# Fitting a nanobody to a DUF2262 domain

How do you grip a surface that mixes large aromatic rings, charged side chains and exposed backbone? The rings offer nonpolar packing, but polar groups that give up water need new partners. That was the problem posed by our target, a DUF2262 domain-containing protein from Burkholderiales.

The target sequence, possibly one domain of the protein: MDHPVLGRLEPDPQISGELAGSVTLNGATIELRIEPGEDTLEATLASASHAVTSLADLDARCRALAAAEFLGSYNSDWRFGARDQADGTTETFEKPLLDAAGFAAALQPVALDVRGARSLGLSYGDGDMFWGHWVRVGSFDGPGFEDTHVSLEG

The starting nanobody: QVQLVESGGGLVQAGASLRLSCAASGSISDDDDYVMGWYRQAPGKQRELVAAIRDKKGERNYADSVKGRFTISRDRAKNMVYLQMNSLKPEDTAVYYCNFYLILEPYGEDSWGQGTQVTVSS

The predicted pose of the binder on its target:
């Protein structure tokens, strides 16, 4: 289907009931996923259109929420590692200590998902901070993002 | 798609050691880039990272609170991951969960075991 705001949407070849498309965020193309669930397709598309219209603002808010949730544990735990060497010794390594701005800048937006009229989220590649987890910032109250959840997802 | 079964928990005194085991089964490709590890959750607290190991590179990560006391290891042929816990403290009391995830898998979810209780008495 073609949507005036969301562009071309096609059924997902692997996930029944899901539509797939793409949107532009700050010059980059990211994935768009739409699933009505128990809501109408029309209500779901309206929620998606609202989110896409304000996507740059939503992105900035999501990066700040992700930093608020995970910057501390990144600096204290996730940035450290160890690897075994050929000579039988163990090499430790550390990734950079970050501030909130550095953390937010390291996230790489990859997808917007919209589920029904009230649930949506932005997912980010982790910028090598969380050992290959996605960072997802979700809302349970639509594009207003007043009731949010931030998670590491694999 | 991946099932995880933990074992090795129990009740021990402070200063003792335990070894946790996690068996993974299901659809794991030789080409997959994945992490296995251990998290723990004490009553009234959030689940927290304990240790992780990346399969392909063998790189390991430890929470600061267990560094030097716990060691994660892997038997790739048996699809097992182990957590050797030495110098146990009452603060280590928690349910320990085995964890699996694919590196940078969009819309994927971590796989979790059902947990094994570790109780450390003073």
């Amino acid at each position: 289907m073609d949507h005036p705001v969301l562009g071309r949407l096609e059924p997902d070849p692997q996930i029944s009931g899901e539509l797939a498309g793409s949107v532009t965020l700050n010059g980059a193309t990211i994935e768009l996923r739409i699933e009505p669930g128990e809501d109408t397709l029309e209500a779901t598309l309206a929620s998606a259109s609202h989110a896409v219209t304000s996507l740059a603002d939503l992105d900035a808010r999501c990066r700040a929420l992700a930093a608020a949730e995970f910057l501390g544990s990144y600096n204290s735990d996730w940035r450290f590692g160890a690897r075994d060497q050929a000579d039988g010794t163990t090499e430790t390594f550390e990734k950079p200590l970050l501030d909130a701005a550095g953390f937010a800048a390291a996230l790489q937006p990859v997808a917007l998902d919209v589920r029904g009229a009230r649930s949506l989220g932005l997912s980010y590649g982790d910028g090598d901070m969380f050992w290959g987890h996605w960072v997802r910032v979700g809302s349970f109250d639509g594009p207003g993002f007043e009731d949010t959840h931030v998670s590491l997802e694999g | 798609q991946v099932q995880l079964v933990e074992s090795g928990g129990g009740l021990v005194q402070a200063g003792a050691s335990l070894r946790l085991s996690c068996a993974a089964s299901g659809s794991i490709s030789d080409d997959d880039d994945y992490v296995m590890g251990w998290y723990r959750q004490a009553p009234g607290k959030q689940r927290e990272l304990v240790a992780a190991i990346r399969d392909k590179k063998g790189e390991r990560n430890y929470a600061d609170s267990v560094k030097g006391r716990f060691t994660i290891s892997r038997d790739r042929a048996k699809n097992m991951v182990y957590l050797q816990m030495n110098s146990l403290k009452p603060e280590d009391t928690a349910v320990y969960y085995c964890n699996f995830y694919l590196i940078l898998e969009p819309y994927g979810e971590d796989s979790w075991g059902q947990g094994t209780q570790v109780t450390v008495s003073s």

Every structure and outcome here was computed, and experiments might tell a different story. Residues are numbered sequentially along each chain, without an antibody numbering scheme.

## 1. Y101L

We began in the binder's CDR3. Tyr101 packed against the target's Trp131, His133 and Gly154, and hydrogen-bonded to His133 and the Trp131 backbone. The predicted verdict on Y101L was an improved binder, and it became the running best.

Leucine gave up those bonds and rested on the target's Gly132, His133 and Gly154. Binder Tyr39 now bonded to His133, and CDR3 traded some contacts for packing on target Val110. The smaller side chain may have let its neighbors settle more favorably.

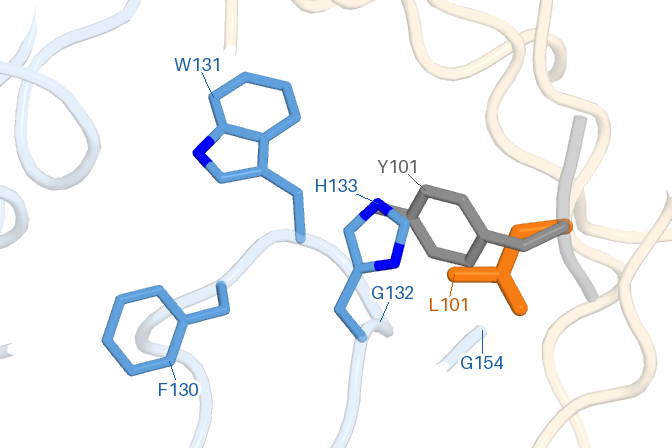
Y101L beside target Trp131, Gly132, His133 and Gly154, with the old side chain gray, the new one orange and target residues blue. Here and below, any dashes link polar atoms that lie close in one sampled model; only those that persist from model to model count as bonds in the text.

## 2. V35I

Val35, in the binder's CDR1, only grazed the target's Trp131. With V35I, predicted affinity fell sharply, and we kept valine.

The variant could not be placed reliably on the target. Perhaps the extra carbon, on a side chain branched close to the backbone, fitted awkwardly, but no contacts were available to check.

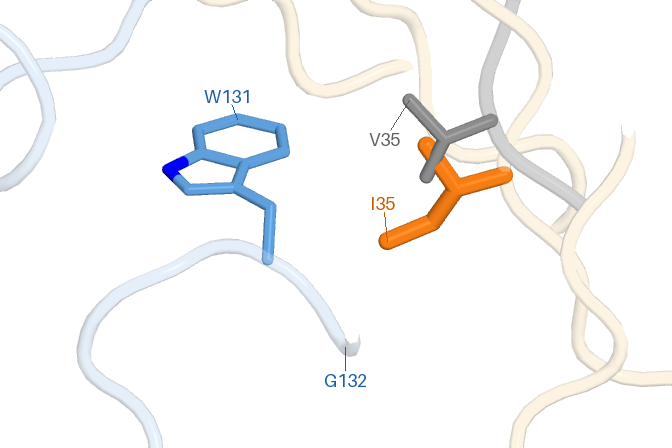
V35I with target Trp131 and Gly132.

## 3. D110Q

The binder's Asp110, in CDR3, lay against the target's terminal Gly154. In the predictions, D110Q amounted to a major setback, so aspartate stayed.

No trustworthy complex emerged. Glutamine both removed a charge and lengthened the side chain, and this variant alone could not separate those effects.

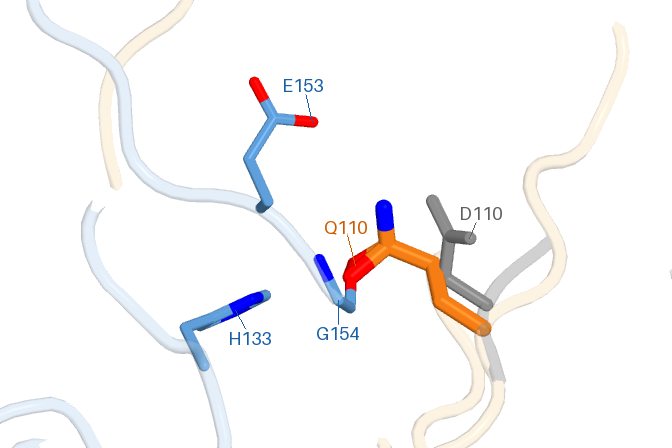
D110Q with target His133, Glu153 and Gly154.

## 4. E59L

In the binder's CDR2, Glu59 formed a salt bridge with target Arg83 and packed on Phe93 and Trp131. We built E59L from the running best. It was predicted to be much the weaker binder and was set aside.

Its position on the target was uncertain. Leucine could not pair with arginine, and its branched shape may also have suited the space poorly.

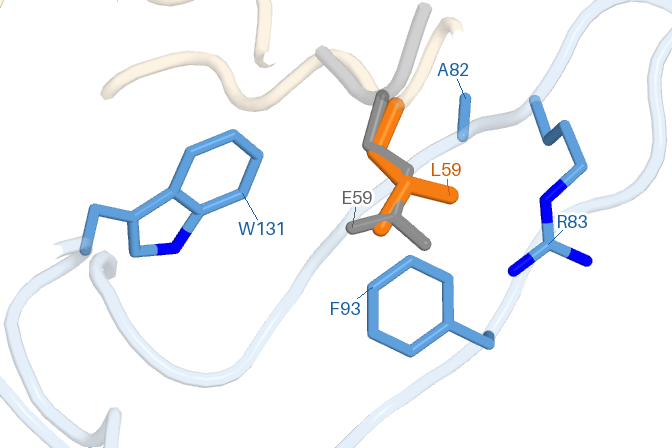
E59L with target Ala82, Arg83, Phe93 and Trp131.

## 5. R60H and L101Y

Next came R60H together with L101Y. Binder Arg60, in CDR2, paired backbones with target Ala82 and made a salt bridge to Asp84, while Leu101 lay on Gly132, His133 and Gly154. With both substitutions, the modelled complex weakened, and neither was kept.

His60 retained the backbone pairing, packed on Ala82 and hydrogen-bonded to Asp84. Tyr101 regained its bond to the Trp131 backbone, while binder Tyr39 lost His133. Undoing the first substitution could explain the decline, leaving histidine's own effect unknown.

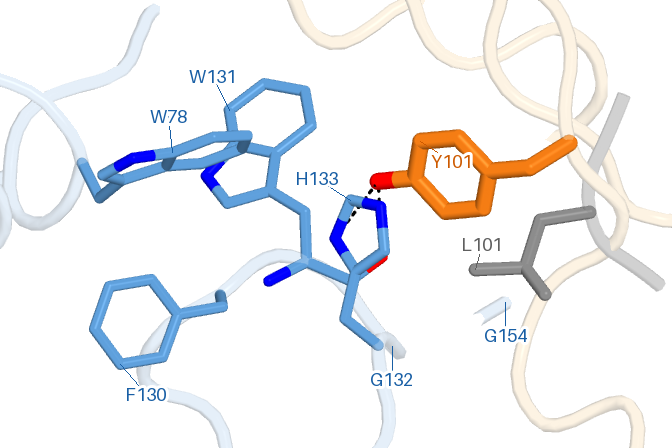
L101Y among target Trp78, Phe130, Trp131, Gly132, His133 and Gly154.

## 6. G58R

The binder's Gly58, in CDR2, barely reached the target strand from Ala82 to Asp84. For G58R, the computed verdict was a better binder, which we carried forward.

Arg58 made a backbone-to-backbone hydrogen bond with target Asp84, with no salt bridge. Binder Gln46 also reached target Glu69, and binder Arg54 packed on Trp131. Replacing flexible glycine may have steadied the loop for pairing with the strand.

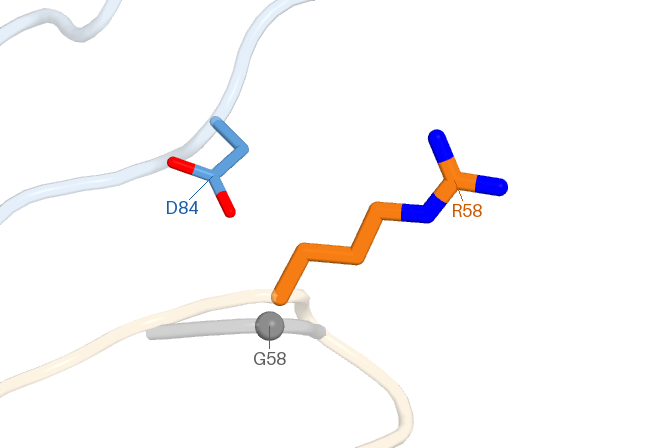
G58R with target Asp84.

## 7. R60Y and N61V

R60Y and N61V changed neighboring CDR2 residues. Binder Arg60 still held target Ala82 and Asp84, and Asn61 lay on Trp131. Where both were made, predicted affinity climbed, giving a new running best.

Tyr60 kept the backbone pairing, packed on Ala82 and Asp84, and replaced the salt bridge with a hydrogen bond. Val61 touched both Trp78, in a target helix, and Trp131. Added packing plausibly helped, although this variant could not divide the credit.

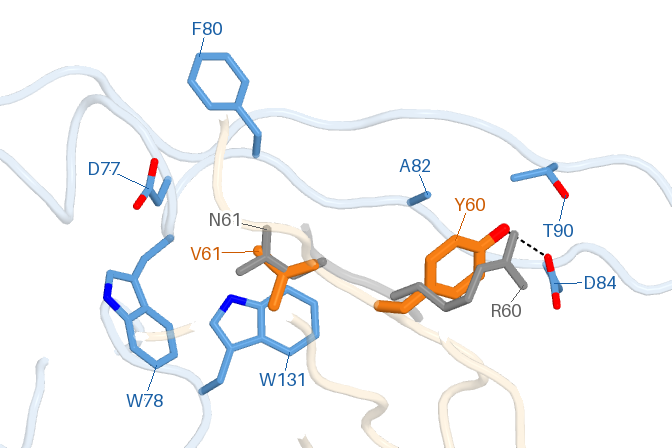
R60Y and N61V with target Asp77, Trp78, Phe80, Ala82, Asp84 and Trp131.

## 8. V35W

Binder Val35 still only brushed target Trp131. The computed result of V35W was a severe setback, and valine remained.

There was no dependable binding arrangement to inspect. An indole ring was probably too bulky for the available space.

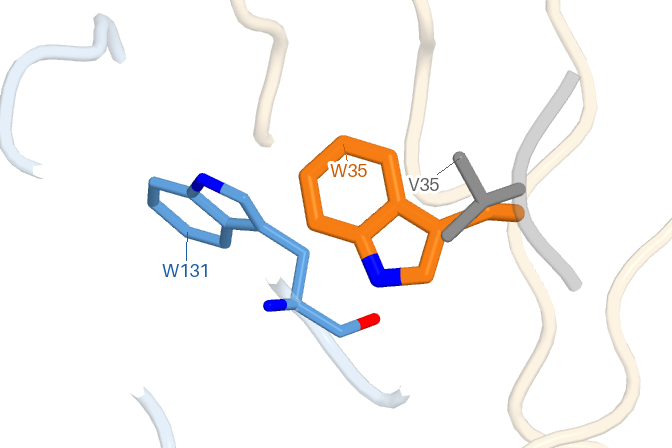
V35W with target Trp131.

## 9. E59A and Y107N

Binder Glu59 held its salt bridge to target Arg83, and Tyr107, in CDR3, covered target Val110 and Trp134. The variant combining E59A and Y107N was predicted to bind more weakly than the running best, so we dropped it.

Ala59 still touched Phe93 and Trp131 but lost Arg83, and Asn107 retained only Trp134. Despite new hydrogen bonds elsewhere, binder Arg58 lost its backbone pairing and Val61 left Trp78. Either substitution could have been responsible. The complex survived without the salt bridge, suggesting that charge loss was not the whole story for E59L.

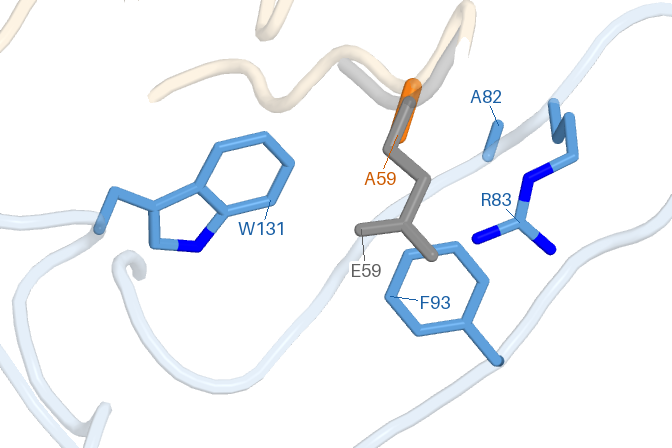
E59A with target Ala82, Arg83, Phe93 and Trp131.

## 10. V35L

We returned to binder Val35 and its glancing contact with target Trp131. Owing to V35L, the modelled complex strengthened, and leucine joined the running best.

Leu35 packed properly on Trp131, and binder Ile103 gained contact with target Gly132. Leucine branches farther from the backbone than its isomer isoleucine and is smaller than tryptophan, so it may have supplied reach without crowding. The three were tried in different backgrounds, however.

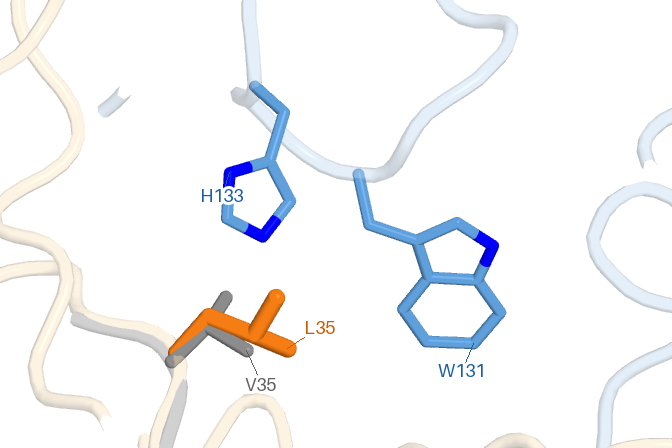
V35L with target Trp131 and His133.

## 11. V61N

Binder Val61 rested against the target's Trp78 and Trp131. The predicted verdict on V61N was an impaired binder, so valine stayed.

Asn61 hydrogen-bonded to the backbone of target Asp77 and Phe80 and kept Trp131, but lost Trp78. Those bonds apparently did not repay the cost of shedding water and losing nonpolar packing. This reversal supported a contribution from valine in variant 7.

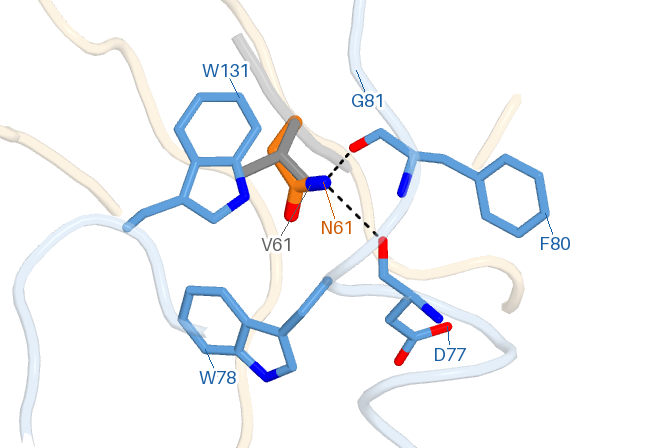
V61N with target Asp77, Trp78, Phe80, Gly81 and Trp131.

## 12. P106Q

Pro106, in the binder's CDR3, scarcely touched target Val110. Where P106Q was made, predicted affinity was essentially preserved, and the running best stood.

Glutamine merely skimmed target Gly125. Neither residue engaged the surface much, which probably explained the tolerance.

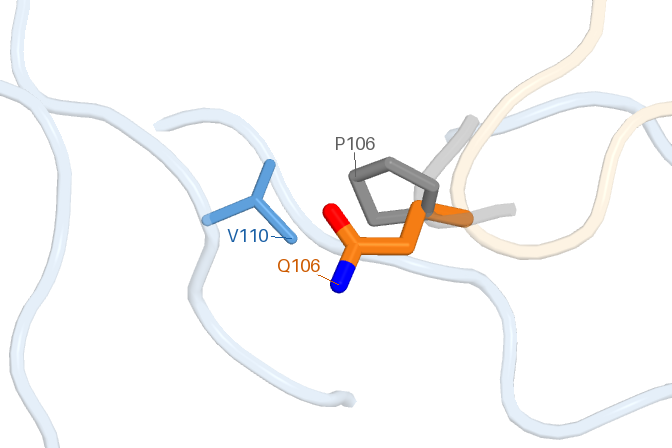
P106Q with target Val110.

## 13. Y107F

Binder Tyr107 packed on target Val110 and Trp134. Y107F came out as a neutral change in the predictions, and we retained tyrosine.

Phenylalanine kept that packing and added target Ala111 and Ser123, without a clear benefit. The hydroxyl therefore seemed dispensable.

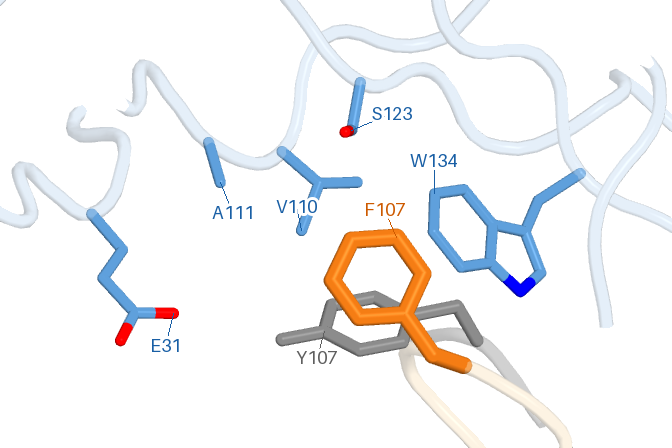
Y107F with target Glu31, Val110, Ala111, Ser123 and Trp134.

## 14. D110V

Binder Asp110 now both packed on target Gly154 and hydrogen-bonded to its backbone. Built from the running best, D110V was predicted to be neither stronger nor weaker, and was not adopted.

Valine lost the bond but kept the packing. Charge thus seemed unnecessary here, and glutamine's length became the likelier problem in variant 3.

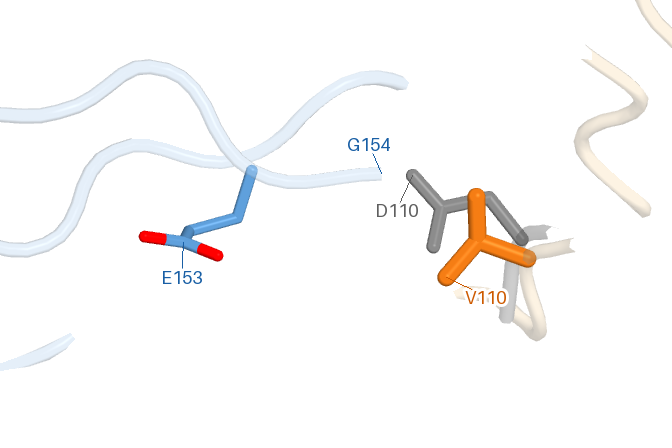
D110V with target Glu153 and Gly154.

## 15. N99A

Asn99, at the base of the binder's CDR3, only just touched target His133. Owing to N99A, the modelled complex weakened, and asparagine stayed.

Alanine made no lasting target contact. So faint a loss hardly explained the result, though asparagine may have supported the loop's shape.

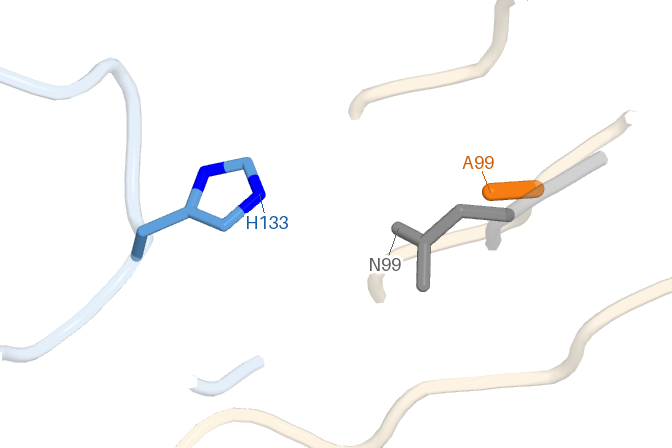
N99A with target His133.

## What the predictions favor

The overall best was variant 10, carrying V35L, G58R, R60Y, N61V and Y101L. It was predicted to bind far better than the starting design, with a confidently modelled interface.

Its sequence: QVQLVESGGGLVQAGASLRLSCAASGSISDDDDYLMGWYRQAPGKQRELVAAIRDKKREYVYADSVKGRFTISRDRAKNMVYLQMNSLKPEDTAVYYCNFLLILEPYGEDSWGQGTQVTVSS

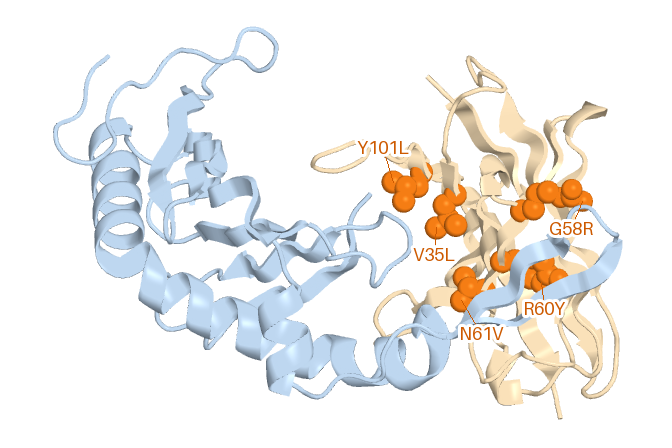
The whole final complex, with the target pale blue, the binder pale orange and side chains that differ from the start as orange spheres.

The predictions favored mostly nonpolar contact around the target's Trp78 and its loop from Trp131 to His133. On the binder, that meant leucine at 35, valine at 61 and leucine at 101, with framework Tyr39 and Leu49 against Trp78. At 61 and 101, residues offering direct hydrogen bonds fared worse.

Along the target strand from Ala82 to Asp84, they favored backbone pairing through binder Arg58 and Tyr60, with Glu59 facing Arg83, although tyrosine's own contribution was never isolated. In CDR3, either aromatic ring tested at 107 served against target Val110 and Trp134, a short side chain suited 110, and 106 tolerated glutamine.

The choices to avoid, according to the predictions, were isoleucine or tryptophan at binder position 35, leucine at 59, alanine at 99 and glutamine at 110. This site appeared to want closely fitted side chains beside its aromatic rings and backbone hydrogen bonds along its exposed strand.